# A nanobody interface with Helicobacter dephospho-CoA kinase

## The starting interface

The starting design was a 122-residue nanobody that sat against *Helicobacter* dephospho-CoA kinase using all three of its CDR loops. All structures and outcomes described here were predicted by a model, and none was measured. Residues are numbered sequentially along each chain, without an antibody numbering scheme.

Target sequence: MNLKHAFVLTGGIGTGKSTVASLLSLHGYSVLDADKIAHELFEQHNTEIAQLFPEVATNNTITRQALAPLIFTNKSARTKLESLIHPKVRAKMLEQAQELEAHHQPYFLDIPLFFEIEGIKTYGISQVVLIYAPRELQITRLQTRDGLSLEQIEQRLNTQMDVEIKKSLSPFVLDNSKDLKHLQAEVDRLLAQIKGS

Starting nanobody: QVQLQESGGGLVQAGDSLRLSCTTSGSTDSIYRVGWFRQAPGEEREFGASITWDGITNYADSVKGRFTISRDNAKNTVYLQMNSLKAEDTAVYYCAAELALPLGYYGEFDYWGQGTQVTVSS

Co-folded model of the target and the binder:
């Protein structure tokens, strides 16, 4: 499948990816949301997930709330859930991308952990837009905006690829280390770059 | 998917108490954590307190000991009990929800209420 007009949006926790997704939508671009698809698939495949985790299921159903503590604390359980869900998310994302490809305009796939899941290989898309902020700013934003402790922040950051490594792997980098006006200018620069494609 | 509605704001005197309510609706069995935030005029929005679906609480230092967060799952409601209110507690108070099991990340509050004004007169 050749998705000439597909661009992946990715970043790290606290880099402001959701703001960029909103700005792109305001400019009229389609942004496909992997988290929204995962949520829908969890509901659609609820009975199958409940059968994988009977210890936290009730009457062959399972809530995300009931499953979350197990997934948080048990790597084997996390791998089992991801093995079921991630291929389905990818398939649905690519199906929707194929529909957008027919319009011959840029569109965006918002995929958290894109590099961590080897997304260039698994999705077959190398046009990656990294939403960048340095680690110190990620920490500050998560403390003040999201109310996380330093311990919680470090736990989350340590499960992710270093944002500087992501930067070296990304053909497009949007700097979100300054204010919103700067980020809007970064988005305008990106859009100018991709229109010549 | 999830809607949040704040209530209980108003004008009170310094030293008074006030209880805010955050009622959630929609896919409420997907909520991992509800948080209370506040934004004073001309300032950035700041975290106040949060509570997980299973009752674990967290408080900002500025409100610890004066504010208590609690929940009533039967009513899909999270409360913020604010005691010993000070003029600097004047702000718009927002509740927000973080969903369980996002791809890759915990700690993002993606769903927000419209806010309720709390004004503390000295």
């Amino acid at each position: 499948m050749n998705l000439k007009h597909a661009f992946v949006l990715t970043g790290g926790i606290g880099t402001g990816k959701s703001t960029v997704a909103s700005l792109l939508s305001l400019h009229g671009y389609s942004v496909l949301d992997a988290d929204k698809i995962a949520h829908e698939l969890f509901e659609q495949h609820n009975t199958e997930i409940a059968q994988l985790f009977p210890e936290v299921a009730t009457n062959n159903t399972i809530t995300r709330q009931a499953l979350a503590p197990l997934i948080f604390t048990n790597k084997s359980a996390r791998t089992k859930l991801e093995s079921l869900i991630h291929p389905k998310v990818r398939a649905k994302m690519l199906e929707q991308a194929q529909e957008l490809e027919a319009h011959h305009q840029p569109y965006f796939l918002d995929i958290p952990l894109f590099f961590e899941i080897e997304g260039i290989k698994t999705y077959g898309i190398s046009q990656v837009v990294l939403i960048y902020a340095p680690r110190e700013l990620q920490i500050t934003r998560l403390q003040t905006r999201d109310g996380l402790s330093l311990e919680q922040i470090e736990q989350r950051l340590n499960t992710q690829m270093d944002v500087e490594i992501k930067k070296s792997l990304s053909p497009f980098v949007l700097d979100n280390s300054k204010d919103l006006k700067h980020l809007q200018a970064e988005v305008d620069r990106l859009l100018a770059q991709i229109k010549g494609s | 998917q999830v809607q949040l509605q704040e209530s209980g704001g108003g004008l009170v005197q310094a030293g008074d108490s006030l209880r805010l309510s955050c009622t959630t609706s929609g896919s409420t069995d997907s909520i991992y954590r509800v948080g209370w935030f506040r934004q004073a005029p001309g300032e950035e929005r700041e975290f106040g307190a949060s509570i997980t679906w299973d009752g674990i609480t967290n408080y900002a230092d500025s409100v610890k000991g004066r504010f208590t967060i609690s929940r009533d799952n039967a009513k899909n409601t999270v409360y913020l009990q604010m005691n010993s209110l000070k003029a600097e507690d004047t702000a718009v108070y927002y509740c927000a929800a973080e969903l369980a099991l996002p791809l890759g990340y915990y700690g993002e509050f993606d769903y927000w209420g419209q806010g309720t004004q709390v004004t503390v007169s000295s």

CDR1 and CDR2 met the target around Gln65, while the binder's Phe47 and Asn58 reached target Gly147. CDR3 stretched across the target's Asp35, Arg64, Phe72 and Arg156. Each subsequent design edited the baseline, meaning the best nanobody so far, and was compared with it.

## Loop positions facing the target's arginines

Changing Glu98 to Leu in CDR3 gave a design that underperformed in silico. The glutamate had only grazed target Arg156, and the variant could not be placed reliably on the target. An acid may suit this positively charged neighbourhood better, though so faint a contact explains little. The baseline was kept.

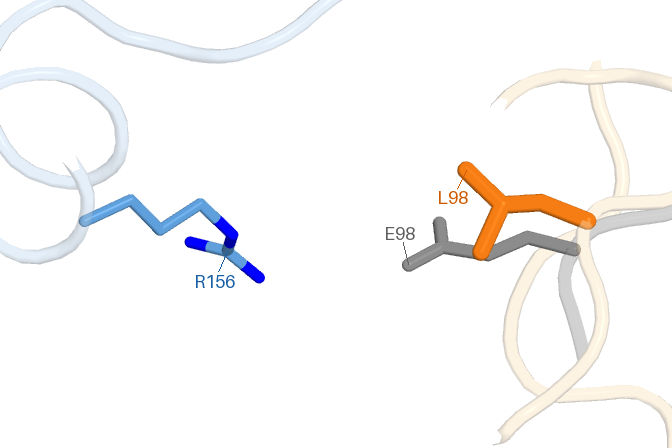
Glu98 to Leu near target Arg156, with the old side chain in gray, the new one in orange and target residues in blue. Only one of the repeated predictions is pictured each time, with dashes for its possible hydrogen bonds; the discussion ignores those that don't recur across predictions.

In CDR1, Ser30 to Asp left the modelled interaction about the same. Serine had brushed target His39, Arg64 and Gln65, whereas aspartate formed a salt bridge with Arg64. The binder's Trp53 meanwhile lost contact with target Pro69, perhaps offsetting the gain. The edit was not adopted.

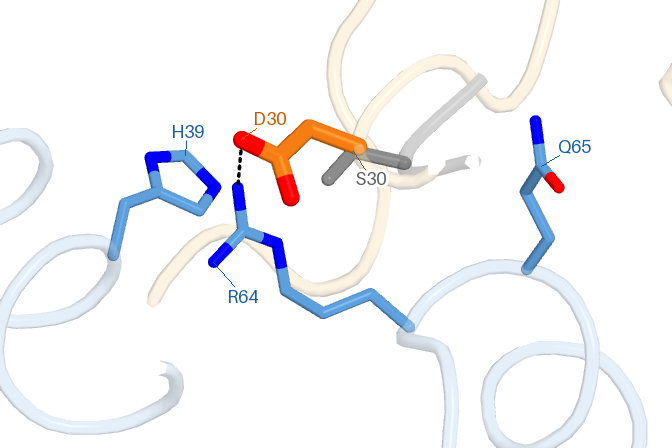
Ser30 to Asp, with target His39, Arg64 and Gln65.

Combining Ser30 to Leu with Ile31 to Tyr was predicted to be damaging. Ile31 had hydrogen-bonded through its backbone to target Gln65, but the variant had no dependable pose. The larger side chains may have crowded this polar patch, although neither can be blamed alone. Both were dropped.

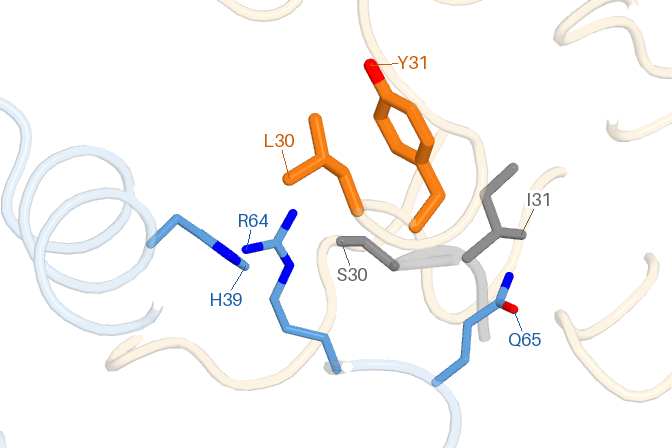
Ser30 to Leu and Ile31 to Tyr, with target His39, Arg64 and Gln65.

With Gly107 to Glu in CDR3, the modelled interaction became weaker. Glycine had lain at the fringe of target Arg156, and the variant's placement was uncertain. The loop may need glycine's small size or backbone freedom more than an extra charge. The starting design remained the baseline.

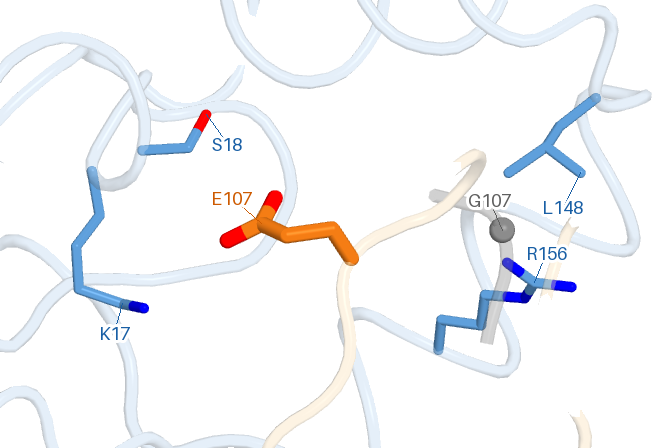
Gly107 to Glu, laid onto the earlier design's pose, with target Lys17, Ser18, Leu148 and Arg156.

Leu99 to Glu, also in CDR3, outperformed the baseline in silico. Leucine had scarcely reached target Arg64, while glutamate made a salt bridge with it and a hydrogen bond to target His39, plausibly a better match for these polar groups. Nearby, the binder's Tyr32 and Asp54 replaced Trp53 against target Pro69. This design became the baseline.

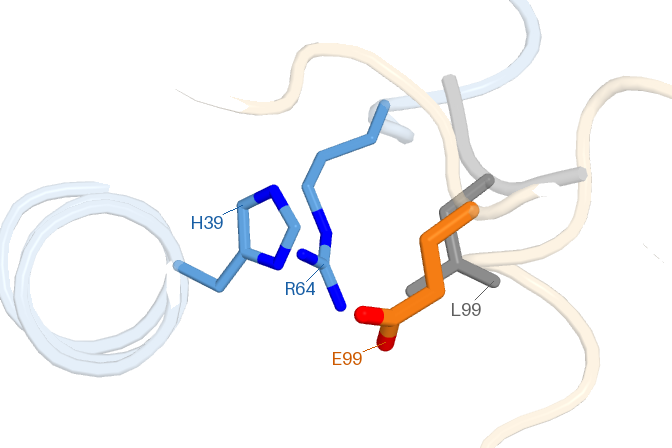
Leu99 to Glu, with target His39 and Arg64.

## The CDR3 tip and its supporting contacts

Replacing Leu103 with Ile was predicted to be advantageous. Leucine had rested against target Ala34, Asp35 and His86. Isoleucine gave up His86 but reached target Ala38, Val89, Pro112 and Leu113, and its backbone hydrogen-bonded to Asp35. As the two residues are isomers, branching nearer the backbone probably fitted this largely nonpolar pocket better. The edit was carried forward.

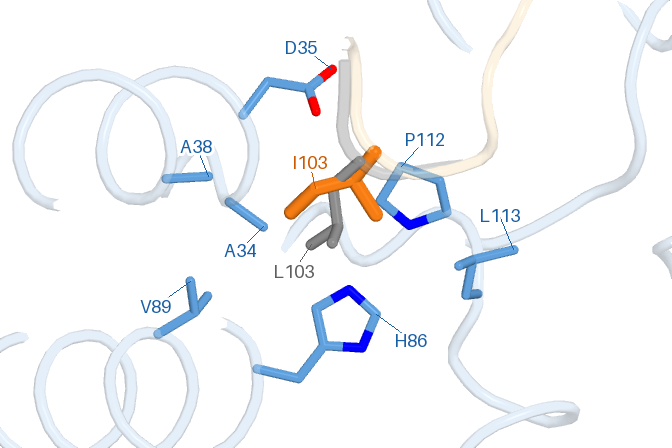
Leu103 to Ile, with target Ala34, Asp35, Ala38, His86, Val89, Pro112 and Leu113.

The design carrying Tyr105 to Phe underperformed in silico. Tyrosine had lain against target Ile71 and Arg78 and hydrogen-bonded to Glu82. Phenylalanine made only glancing contact with target Lys17 and Pro112, and the binder's Ile103 slipped from Pro112 and Leu113. The missing hydroxyl had probably held the ring in place, so tyrosine was retained.

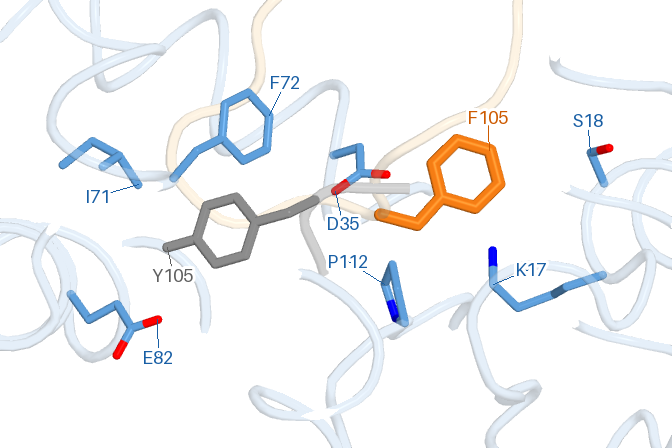
Tyr105 to Phe, with target Lys17, Ser18, Asp35, Ile71, Phe72, Glu82 and Pro112.

When Asp29 to Asn was paired with Phe109 to Tyr, the modelled interaction became much weaker. Asn29 stayed beside target Thr63 but lacked aspartate's backbone hydrogen bond with target Gln65. Tyr109 met target Asp146 as phenylalanine had. The binder's Arg33 and Leu101 also lost hydrogen bonds, suggesting a wider shift that cannot be assigned to either edit. Neither was kept.

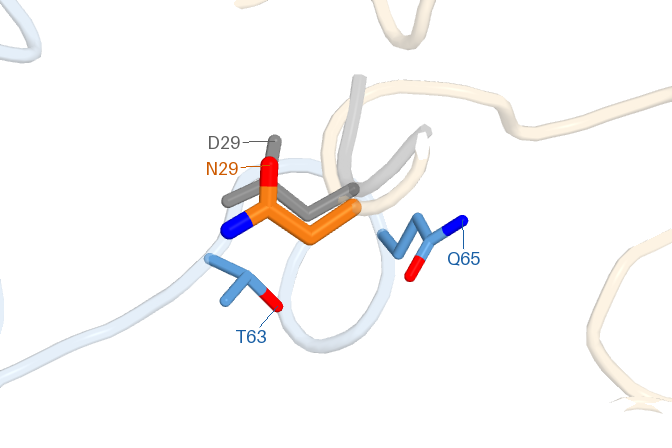
Asp29 to Asn, with target Thr63 and Gln65.

Pro102 to Val made the modelled interaction stronger. Proline had hardly met target Asp35 and His39. Valine nestled against target Ala38, His39, Phe42 and Arg64, and the backbones of both Val102 and the binder's Gly104 gained hydrogen bonds to Asp35. Valine supplies the backbone NH that proline lacks, which probably helped outweigh the binder's lost hydrogen bonds to His39. The edit entered the baseline.

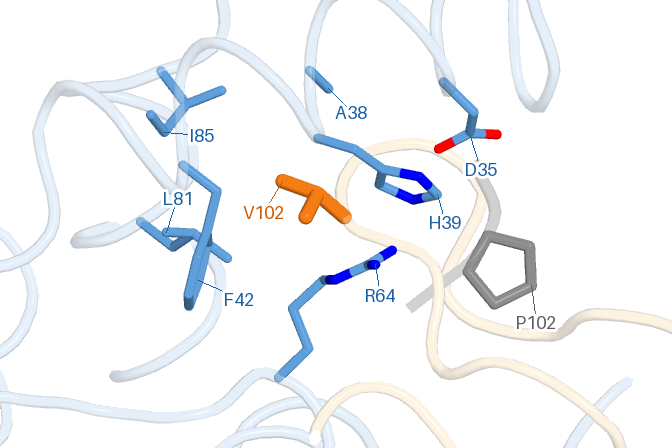
Pro102 to Val, with the old binder laid onto the new pose and target Asp35, Ala38, His39, Phe42, Arg64, Leu81 and Ile85 drawn.

## The flanks of CDR3

Glu98 to Tyr was predicted to be damaging. By now the glutamate formed a salt bridge with target Arg156, whereas tyrosine merely skimmed target Phe72. The binder's Ile103 and Gly104 also lost their backbone bonds to target Asp35. Together with the leucine result, this suggested that a bulky, uncharged residue here unsettles the loop. Glutamate stayed.

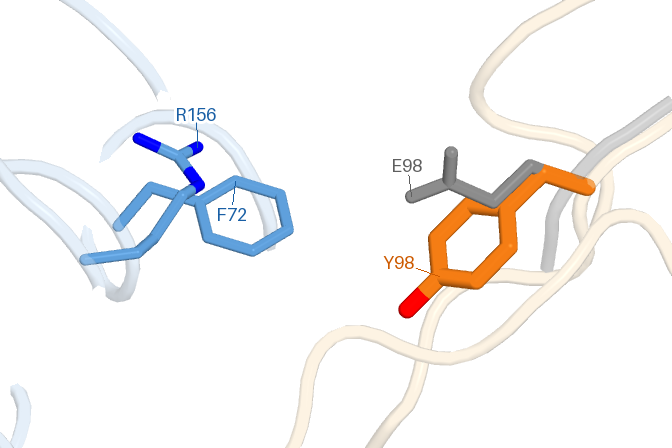
Glu98 to Tyr, with target Phe72 and Arg156.

A design joining Tyr106 to Phe with Asp110 to Ala outperformed the baseline in silico. Phenylalanine kept tyrosine's contacts with target Phe72 and Arg156 and added Ile13, consistent with a nonpolar seat for the ring. Position 110 had no persistent target contact before or after. The binder's Asn58 gained a hydrogen bond to target Gln152, while Glu98 lost its salt bridge. Both edits were carried forward, their separate contributions unknown.

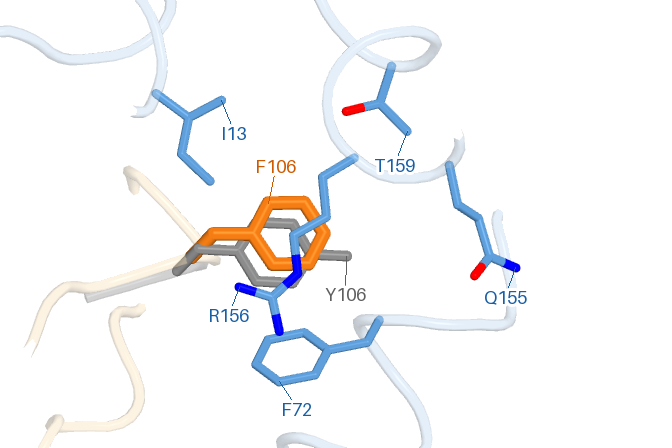
Tyr106 to Phe, with target Ile13, Phe72, Gln155, Arg156 and Thr159.

Arg33 to Asn together with Ala100 to Gln underperformed by a wide margin in silico. Arginine had hydrogen-bonded to the backbone of target Asp146, despite lying near the like-charged target Arg156, and the shorter asparagine made no lasting contact. Gln100 preserved alanine's contacts with target Arg64 and added Ala68, but the binder's Asp29 lost its backbone bond with target Gln65. Lost reach or added bulk could have been responsible, and both edits were discarded.

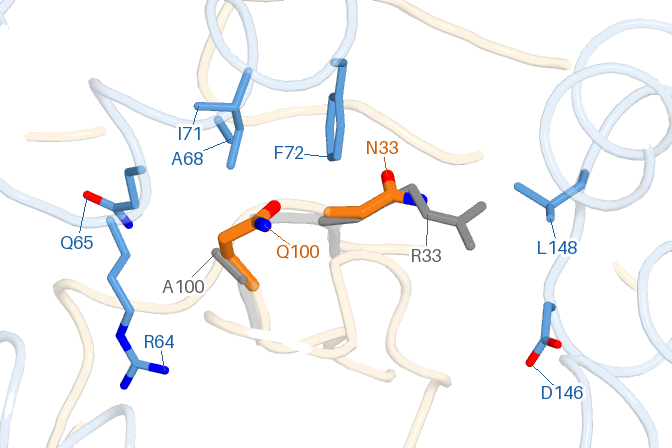
Ala100 to Gln and Arg33 to Asn, with target Arg64, Gln65, Ala68, Ile71, Phe72, Asp146 and Leu148.

## CDR2 and the neighbouring loops

The pairing of Asn58 to Val and Leu101 to Ser was predicted to be severely damaging. Valine still touched target Gly147 but could not reproduce asparagine's hydrogen bonds to that residue's backbone and to target Gln152. Ser101 hydrogen-bonded to target Asp35, where leucine had simply rested, yet the binder's Val102 and Ile103 lost their backbone bonds to it. Either disruption might explain the result. The baseline stood.

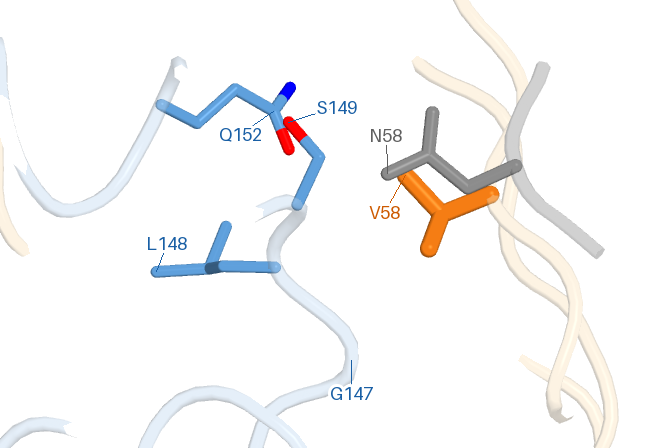
Asn58 to Val, with target Gly147, Leu148, Ser149 and Gln152.

Tyr32 to Glu in CDR1 made the modelled interaction far weaker. The ring had covered target Ala68, Pro69 and Phe72, while glutamate only just reached Ala68. The binder's Asp29, Asp54 and Asn58 lost contacts too. A charged side chain was probably a poor cover for this hydrophobic patch, and the edit was rejected.

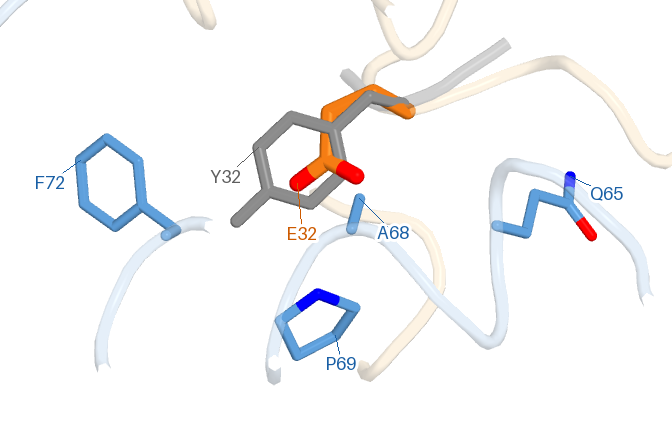
Tyr32 to Glu, with target Gln65, Ala68, Pro69 and Phe72.

In CDR2, Trp53 to Ser was predicted to be tolerated, with little net change. Tryptophan had touched target Gln65 and Ala66 and hydrogen-bonded to Gln65. Serine gave up Ala66 but stayed against Gln65 and bonded to its backbone, so the large ring appeared dispensable. The baseline kept tryptophan.

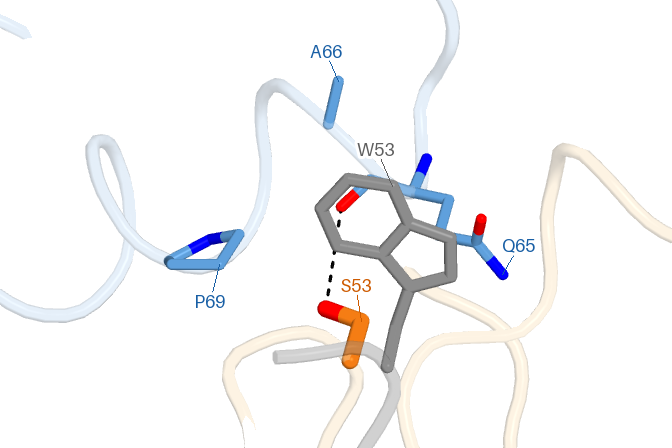
Trp53 to Ser, with target Gln65, Ala66 and Pro69.

## The assembled interface

The best design carried Leu99 to Glu, Pro102 to Val, Leu103 to Ile, Tyr106 to Phe and Asp110 to Ala, all in CDR3. It far outperformed the starting design in silico, and its interface was predicted with confidence.

Final nanobody: QVQLQESGGGLVQAGDSLRLSCTTSGSTDSIYRVGWFRQAPGEEREFGASITWDGITNYADSVKGRFTISRDNAKNTVYLQMNSLKAEDTAVYYCAAEEALVIGYFGEFAYWGQGTQVTVSS

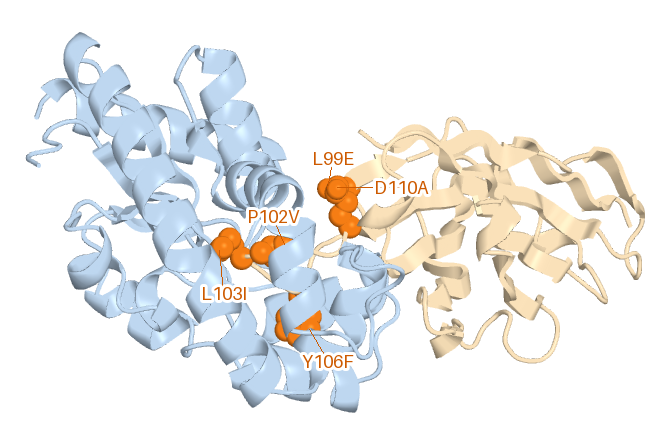
The final complex, with the target in pale blue, the binder in pale orange and side chains that differ from the start as orange spheres.

The predictions favored a CDR3 with an acid at position 99 facing target Arg64, and branched hydrophobic residues at 102 and 103 whose backbones, with that of Gly104, bond to target Asp35. They also favored tyrosine at binder position 105, able to hydrogen-bond to target Glu82, and an aromatic ring at 32 over target Ala68, Pro69 and Phe72. Support for the binder's Phe106 and Ala110, and for keeping its Asp29, Arg33 and Asn58, came only from paired edits. Binder positions 30 and 53 accepted aspartate and serine, respectively, without benefit.

The changes the predictions disfavored were bulky uncharged residues at binder position 98, glutamate at 32 or 107, and removal of the hydroxyl at 105. Designs that lost backbone hydrogen bonds to target Asp35 or Gln65 also fared poorly, so the modelled interface appeared to need those bonds preserved alongside well-matched side chains.